Substitutions in a minibinder against a Rhodospirillales phosphohydrolase

The target is a phosphohydrolase from Rhodospirillales.

Target sequence: MNEHARAYPGRPFVGVGVVVFRQSDVLLTKRGKQPRLNSWSIPGGAQEIGETIEEAACREVLEETNVRIKNLGLIDVINSINHDDNNRVKFHYTLVDFVANWKSGEIVAGDDAADARWVSLSELADYKLRPLTLNVIRSANKFRKSSSFELRERSNTIL

Starting binder: HVSYEDLIDMILEQKLREVIQEVRRLRRAGEDASDAVEDARYLRDQWPDSDDPELERLFREVMQ

The predicted pose of the binder on its target:
């Protein structure tokens, strides 16, 4: 782990991950730093002070890929409580995974991403995604096919 | 700066620690730990080269 700025925190942090669709293609980003240089994943990162989790999702996608998104849907909330060898909490994140649609923008890889691509669902196996990442993409695909969630454009005023 | 892959690493590391604890619990109870040992290997293979010597030591112990 090289996330030193958020180690041994006085409080939990929130992270986001975003499965972005353009029609049947998924937005993947290529990692531009060690460890796992050149591995593929979905865009995401930590919520900043003053943001809703939806704003964090939009910001991370924009920073990494230049893509703007719409129609955010909540897929899952995952606890990540990571202990060191002395049973102290080293990292504590609540990870919020979203599905979204492409709204505008052409891909320009940026921030920590060395590359970014639209990848069809049938080609995902070529990108050697880790099972957890592949599972969230599959869940997002199932979610977006639900007619009751295709019409949801949510503001943070209700929740 | 944390990325989605960093968050996945944190989840995988914690899952590995939990499975290691489960192997130890089963062995202390005299129960079959073989499924948990395979789970530990599966999780370790997904986690990149780690320079955490204590976690690696714990993993090696349960692979015995």
């Amino acid at each position: 782990m090289n996330e030193h700025a958020r180690a041994y925190p006085g409080r939990p942090f929130v992270g986001v991950g975003v499965v972005v669709f353009r029609q049947s293609d998924v937005l993947l980003t290529k990692r531009g730093k060690q460890p796992r240089l050149n591995s593929w994943s979905i865009p995401g990162g930590a919520q900043e002070i003053g943001e809703t989790i939806e704003e964090a999702a939009c910001r991370e996608v924009l920073e990494e890929t230049n893509v703007r998104i719409k129609n955010l849907g909540l897929i899952d909330v995952i606890n990540s409580i990571n202990h060191d060898d002395n049973n102290r909490v080293k990292f504590h994140y609540t990870l919020v995974d979203f599905v979204a649609n492409w709204k505008s923008g052409e891909i320009v890889a940026g921030d920590d991403a060395a590359d970014a691509r639209w990848v069809s669902l049938s080609e995902l196996a070529d990108y050697k995604l880790r099972p957890l990442t592949l599972n969230v993409i599959r869940s997002a695909n199932k979610f977006r096919k639900s007619s009751s969630f295709e019409l949801r454009e949510r503001s943070n005023t209700i929740l | 700066h944390v990325s989605y892959e960093d968050l996945i690493d944190m989840i995988l590391e914690q899952k590995l620690r939990e499975v290691i604890q489960e192997v130890r619990r089963l062995r202390r109870a005299g129960e079959d730990a073989s499924d948990a040992v395979e789970d530990a290997r599966y999780l370790r293979d997904q986690w990149p080269d780690s320079d955490d010597p204590e976690l690696e030591r714990l993993f090696r112990e349960v692979m015995q």

The structures and outcomes below are all model predictions, and none has been tested by experiment.

Q: In step 1, with the starting binder as the baseline, is E5D/M10F/E13A predicted to be tolerated without loss of affinity?

A: Yes, predicted affinity is about unchanged, so the baseline stays. In the binder's first helix, the shorter D5 keeps the salt bridge to target R130 but loses target R36 and S41. F10 still lies against target F91 and Y93, giving up E3 and N82. Position 13 only grazes the target either way.

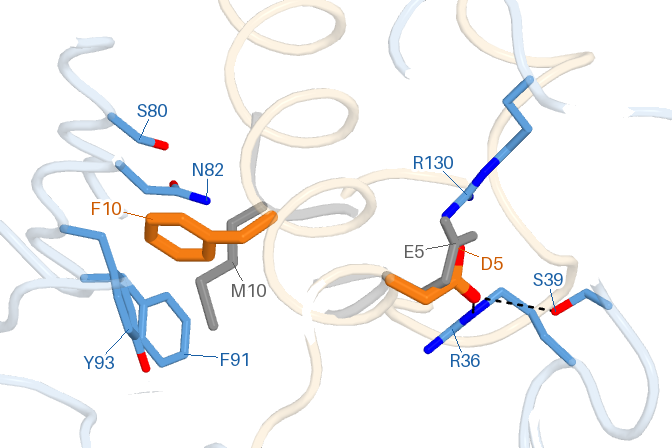
E5D and M10F near target R36, R130, F91 and Y93, with old side chains gray, new ones orange and target residues blue. The close-ups each come from a single predicted structure, whose polar contacts are dashed; some don't hold up in repeat predictions, and the text doesn't count them.

Q: In step 2, is S3W/D9Q/Q14S expected to weaken binding?

A: No, modelled binding looks unaffected, and the baseline stands. In the binder's opening loop, W3 trades a hydrogen bond to target R31 for packing against R31, E64, D112 and A113. Neutral Q9 loses the salt bridges to target R36 and R130, and S14 loses the hydrogen bonds to target H83. The added packing may offset these losses.

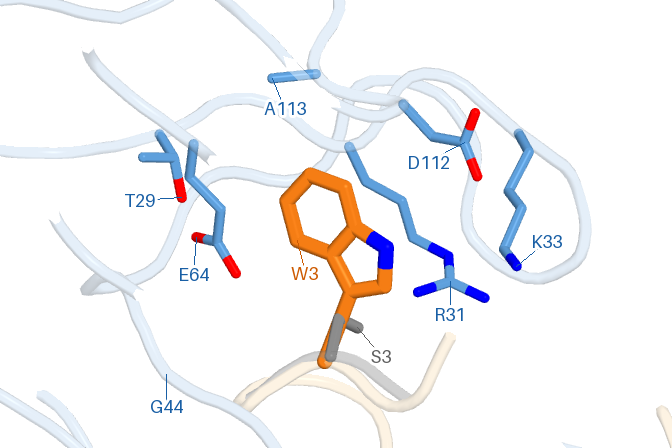
S3W among target R31, E64, D112 and A113.

Q: In step 3, does M10L/E13A/S50G give better predicted affinity than the baseline has?

A: Yes, better predicted affinity, and this becomes the baseline. Binder L10 keeps methionine's contacts with target F91 and Y93 and its backbone hydrogen bond to N82, and now also rests against N82. A13 hardly meets the target and loop residue G50 makes no lasting contact. Leucine may suit this aromatic patch, though its effect is not isolated.

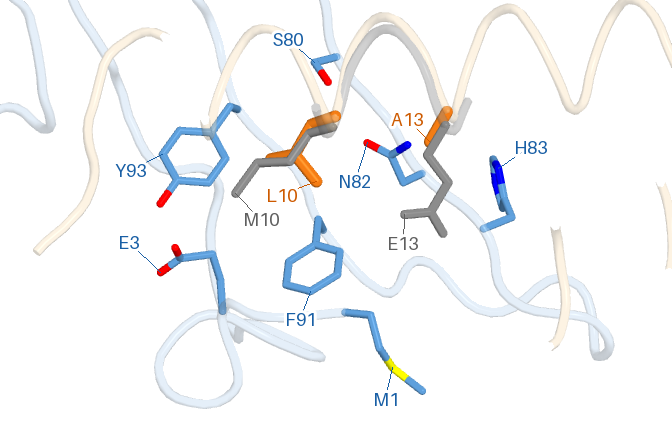
M10L and E13A near target N82, F91 and Y93.

Q: In step 4, is Y4R/K15I/P48L/E54Q predicted to be tolerated?

A: No, predicted affinity is lost, and the baseline is kept. Binder Y4, in the first helix, sits among target G17, I42, L95 and V136 and hydrogen-bonds to D97. R4 makes a salt bridge to D97, but burying a charge in such nonpolar surroundings may cost more than it returns. Binder Q54 replaces a repulsion from target D85 with a hydrogen bond, L48 adds contact with target R130, and I15 stays clear.

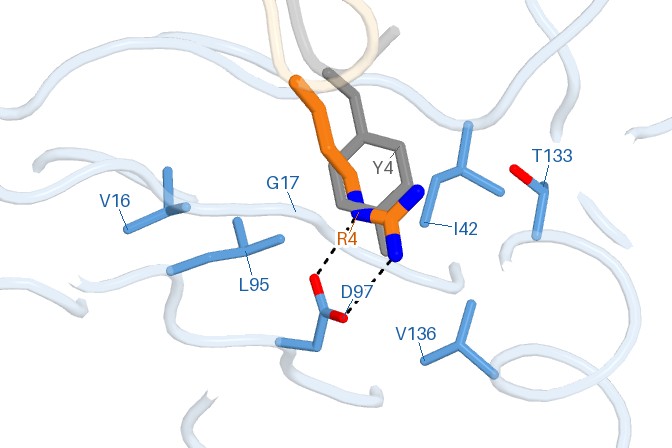
Y4R beside target G17, I42, L95 and D97.

Q: In step 5, is D9T/I11Y/P48K/V62I expected to weaken binding?

A: No, predicted binding is about the same, so nothing is carried forward. Binder T9 has a hydrogen bond to target R130 in place of the salt bridges. Y11 keeps isoleucine's contacts with target I78 and L132 and adds S80, suggesting room for a ring. K48 loses touch with target R36, and I62 lies off the interface.

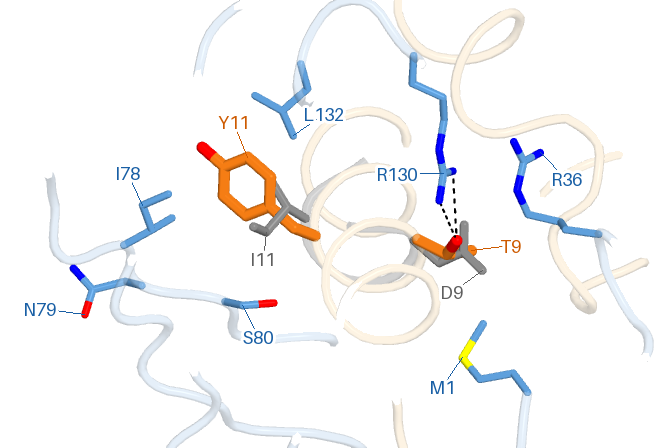
I11Y and D9T near target I78, S80, L132 and R130.

Q: In step 6, does V2A/D9E/L10I/L12F improve on the baseline's predicted affinity?

A: No, predicted affinity is poorer, and the baseline stays. Binder E9 keeps the salt bridge to target R130 but not to R36. I10 touches more of the target's S80 to N82 strand, yet loses the backbone hydrogen bond to N82. F12 exchanges target L132 for P131, while A2 remains marginal. The lost polar bonds may outweigh the new packing.

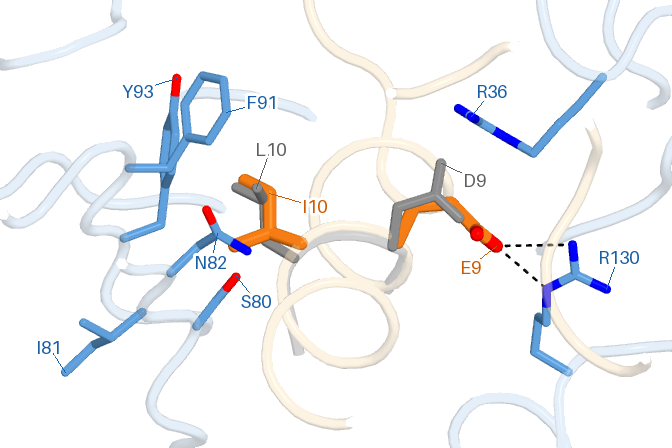
L10I and D9E near target N82, F91, R36 and R130.

Q: In step 7, does the model predict that V2I/I8Y/L58N is tolerated?

A: No, much of the predicted affinity is lost, and the baseline holds. Binder I2 reaches target A46 and Y93, and N58, in the third helix, hydrogen-bonds to target D85. Y8 extends from target L132 to L95 and T133, while binder E5 loses its hydrogen bond to T133. These mostly added contacts do not explain the drop, though tyrosine may be too bulky at position 8.

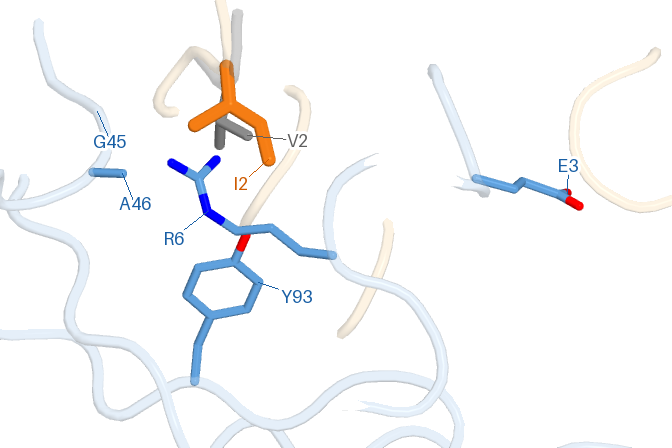
V2I beside target A46 and Y93.

Q: In step 8, is V2I/E5D/V62I predicted to weaken binding?

A: No, modelled binding looks unaffected, and the baseline remains. Binder D5 loses glutamate's hydrogen bonds to target S41 and T133 but pairs with R36 as well as R130. I2 again meets target A46 and Y93, and I62 stays away. V2I alone therefore seems unlikely to explain step 7.

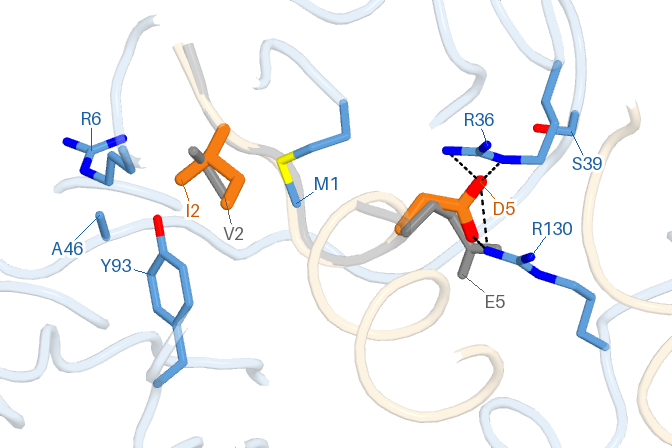
E5D and V2I near target R36, R130, A46 and Y93.

Q: In step 9, does E5D/P48K/D51G/L58H give better predicted affinity than the baseline?

A: Yes, predicted affinity is better, and this variant becomes the baseline. Binder D5 now forms salt bridges with target R31, R36 and R130, a positive cluster well suited to an acid. H58 rests against target D85 and hydrogen-bonds to it, where leucine only brushed it. The loop residues K48 and G51 largely let go of target R36. Since E5D brought no gain in steps 1 and 8, its companions probably matter.

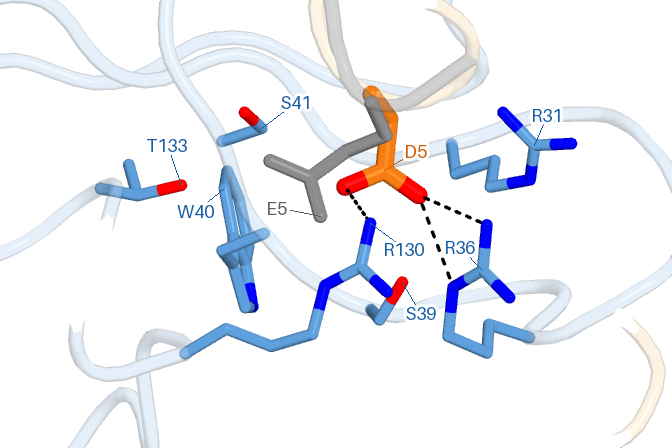
E5D among target R31, R36, S41 and R130.

Q: In step 10, is V2I/D9T/D49N expected to be tolerated?

A: Yes, with predicted affinity and the baseline both unchanged. Binder T9 replaces the salt bridges to target R36 and R130 with hydrogen bonds, so a charge seems optional here. Binder D6 switches from target K33 to R36, perhaps compensating. I2 moves from target M1 to A46 and Y93, and N49 has no lasting contact.

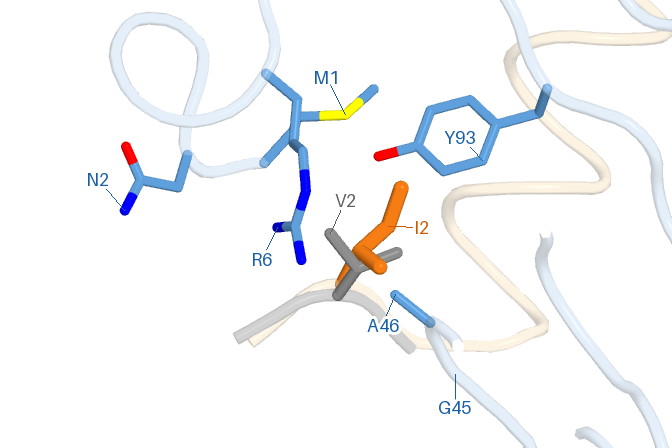
V2I near target M1, A46 and Y93.

Q: In step 11, does V2I/I11Y/D35A weaken binding in the model?

A: No, predicted binding is much the same, and the baseline stays. Binder I2 and Y11 repeat their earlier contacts, with Y11 adding target S80 to I78 and L132. Position 35, in the second helix, is off the interface. Extra bulk at these edges appears to be accommodated without reward.

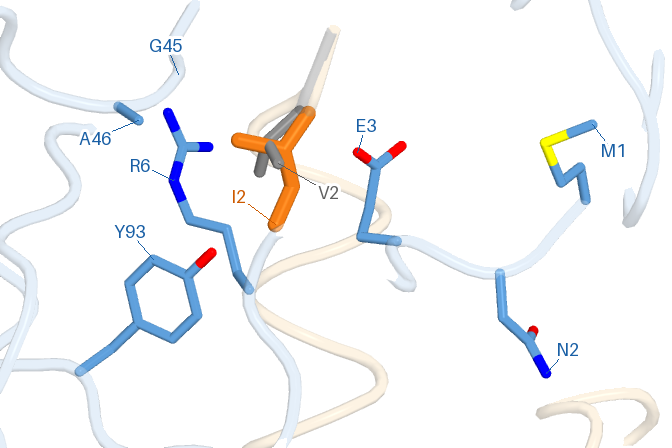
V2I beside target M1, A46 and Y93.

Q: In step 12, does Y4F/Q46M/H58L give better predicted affinity than the baseline?

A: No, poorer predicted affinity, so it is set aside. Binder F4 keeps tyrosine's packing but lacks the hydroxyl that bonds to target D97, and L58 cannot hydrogen-bond to target D85. M46 preserves glutamine's contacts with target R130 and P131. Either aspartate's loss of a partner could be responsible.

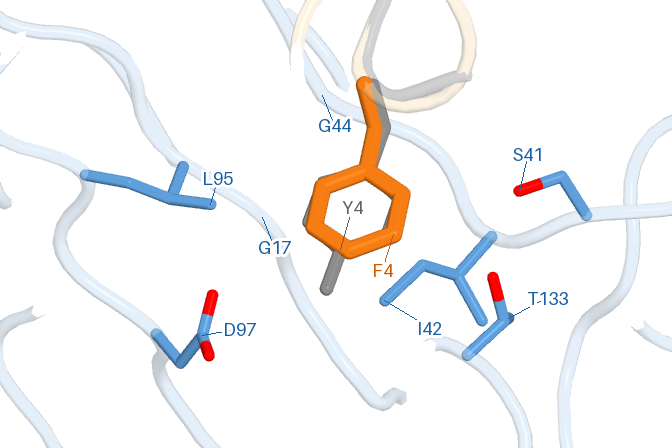
Y4F among target G17, I42, L95 and D97.

Q: In step 13, is Y4L/I11L/Q14E predicted to be tolerated?

A: No, predicted affinity falls sharply, and the baseline is retained. The binder shifts on the target. Its L4 no longer reaches target G17, L95 or D97, and L11 leaves target I78 and L132 for Y93 and L95. E14 exchanges the hydrogen bond to target I81 for a salt bridge to K90. Binder H1 and S3 also lose hydrogen bonds, suggesting that the whole N-terminal end is less well seated.

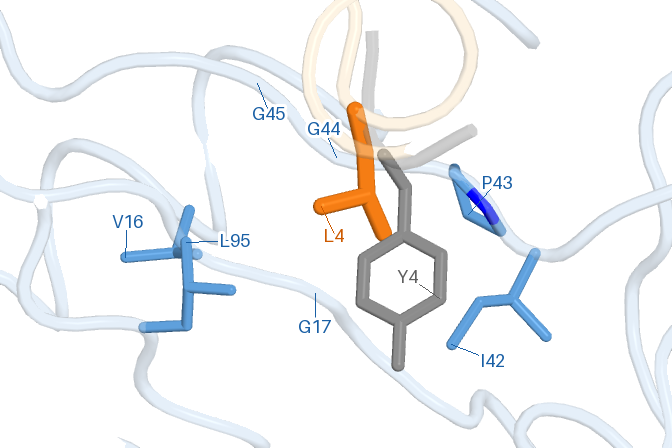
Y4L near target G17, I42, G44 and L95.

Q: In step 14, is Y4I/K48W/G51I expected to weaken binding?

A: Yes, it does in the model, and the baseline stays. Binder I4 keeps the nonpolar contacts and adds target P43, but offers nothing to D97. W48 lies against target R36 and S39, while I51 makes no lasting contact. Binder R57 also loses its salt bridge to target D85. Again, added packing may not repay lost polar bonds.

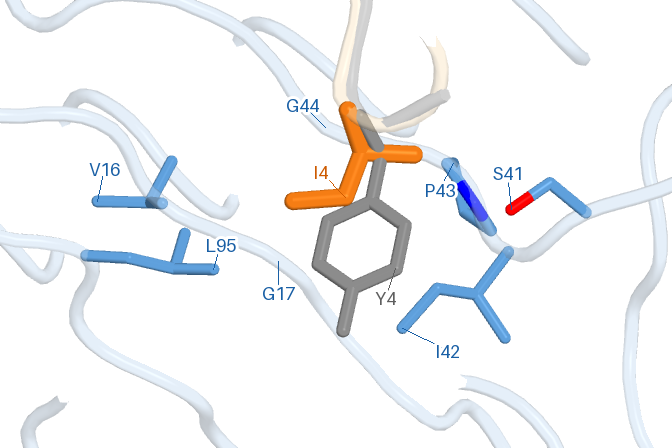
Y4I among target G17, I42, P43 and L95.

Q: In step 15, does V2I/D5S/G51D/H58N raise predicted affinity above the baseline's?

A: No, predicted affinity is about equal, so the baseline stands. Binder S5 hydrogen-bonds to target R31 and R36 in place of salt bridges, and N58 preserves the hydrogen bond to target D85. I2 meets target A46 and Y93, while D51 lies near the like-charged target E3. Binder Y4 loses its bond to target D97, so that bond alone may not explain tyrosine's apparent value.

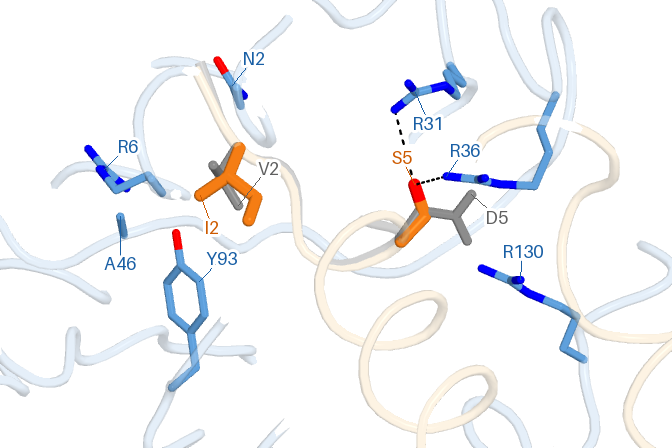
D5S and V2I near target R31, R36, R130 and Y93.

Q: In step 16, is Y4M/L7A/W47D/G51V predicted to be tolerated?

A: No, the predicted loss is large, and the baseline remains. The model cannot place this binder reliably, so its contacts are unknown. The substitutions remove the Y4 ring and shorten L7, which lay against target G15 and Y93, plausibly hollowing out the interface. Binder positions 47 and 51 had little or no target contact, though W47D might disturb the fold.

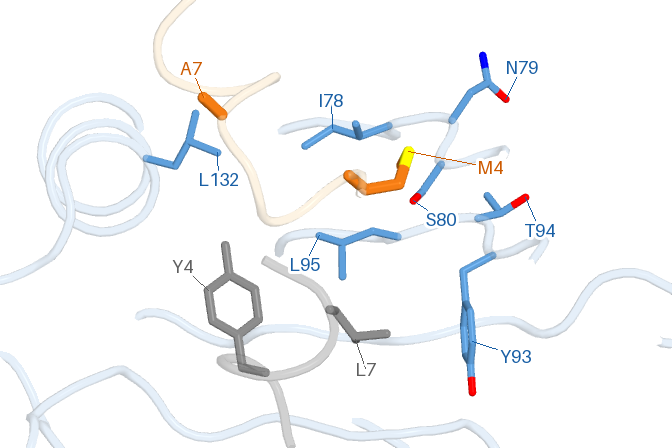
Y4M and L7A laid onto the baseline's pose, near target Y93, L95 and L132.

Q: In step 17, does L10Y/Q14T/H58Y weaken predicted binding?

A: Yes, it does, and the baseline is kept. Binder Y10 still meets target F91 and Y93 but loses N82. T14 retains the hydrogen bond to the backbone of target I81 without glutamine's packing, and Y58 no longer engages target D85. F10 also lost N82 in step 1 with no net cost, so the loss at D85 may contribute.

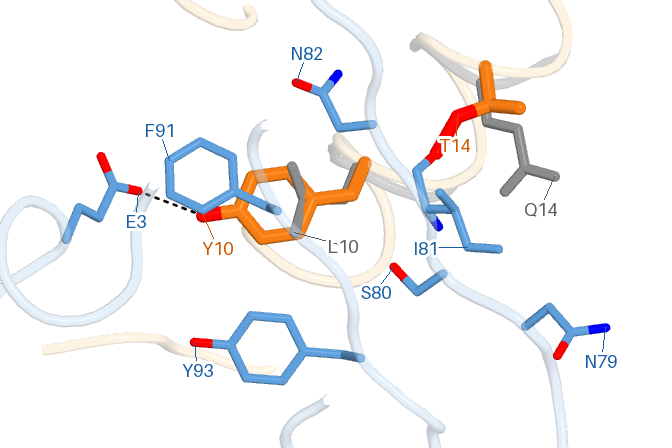
L10Y and Q14T near target I81, N82, F91 and Y93.

Q: In step 18, does Y4D/Q14N/R17W/Q46A give better predicted affinity than the baseline?

A: No, predicted affinity is far poorer, and the baseline holds. No trustworthy bound arrangement emerges. In the old one, binder D4 would bring a negative charge into a largely nonpolar pocket containing target D97. W17 could not make arginine's salt bridge to target D85, and N14 and A46 shorten side chains that met target I81 and P131. Any of these could contribute.

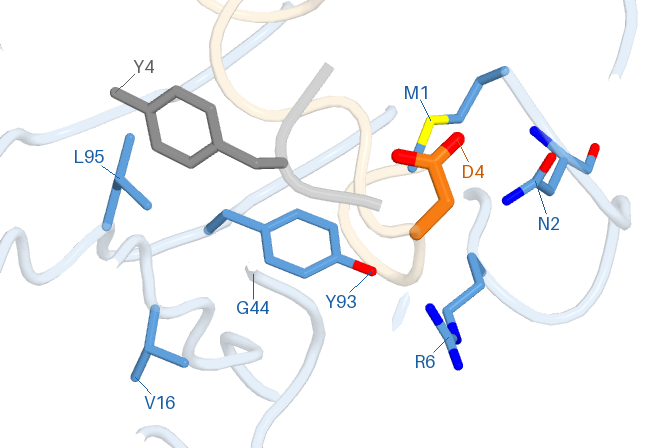
Y4D laid onto the baseline's pose, near target V16, G44 and L95.

Q: In step 19, is V2A/D5R/Y42I expected to be tolerated?

A: No, predicted affinity is lost, and the baseline stays. Binder R5 hydrogen-bonds to target T29, but forfeits the salt bridges to R31, R36 and R130 and sits close to R31's like charge. Repulsion is a plausible cause, since neutral serine was accepted here. Binder A2 and I42 have little or no target contact.

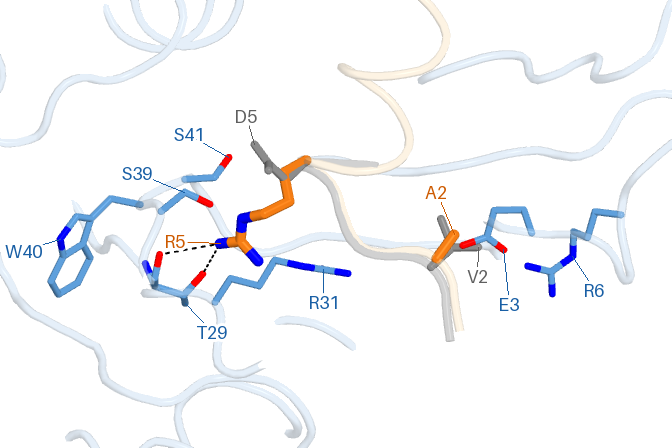
D5R and V2A near target T29, R31 and S41.

The best design overall is that of step 9, which carries E5D/M10L/E13A/P48K/S50G/D51G/L58H and is predicted to bind better than the start, with a confidently modelled interface.

Final binder: HVSYDDLIDLILAQKLREVIQEVRRLRRAGEDASDAVEDARYLRDQWKDGGDPELERHFREVMQ

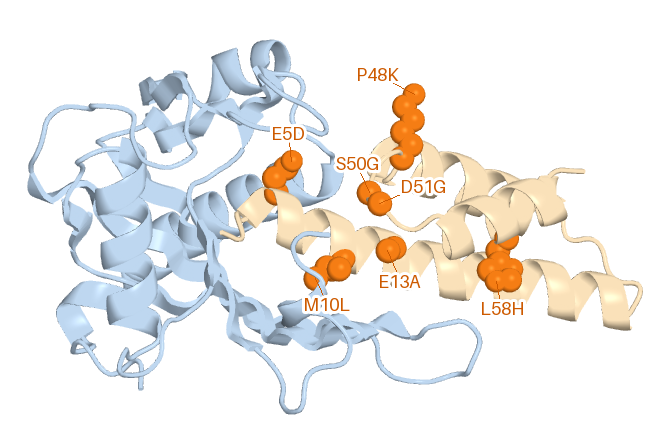
The final complex, with the target pale blue, the binder pale orange and side chains that differ from the start as orange spheres.

The predictions favor an interface carried by the binder's first helix, although substitutions always came in groups and single-position preferences are inferences. The clearest is tyrosine at position 4, filling the pocket of target G17, I42, G44 and L95 with its hydroxyl toward D97. Every variant that replaced it fared worse. Binder L7, I8, L10, I11 and L12 cover the nonpolar surface around target I78, F91, Y93 and L132. Aliphatic side chains suit these positions, with room for phenylalanine at 10 or tyrosine at 11.

Facing target R31, K33, R36 and R130, the predictions favor acids at binder positions 5, 6 and 9, with small hydrogen-bonding residues accepted at 5 and 9. Along the target's I81 to D85 stretch, they favor glutamine at 14, arginine at 17 and a hydrogen-bonding histidine or asparagine at 58. They argue against a charge at 4, a positive charge at 5, a shortened side chain at 7 and a bulky ring at 8, and they show no gain from enlarging position 2.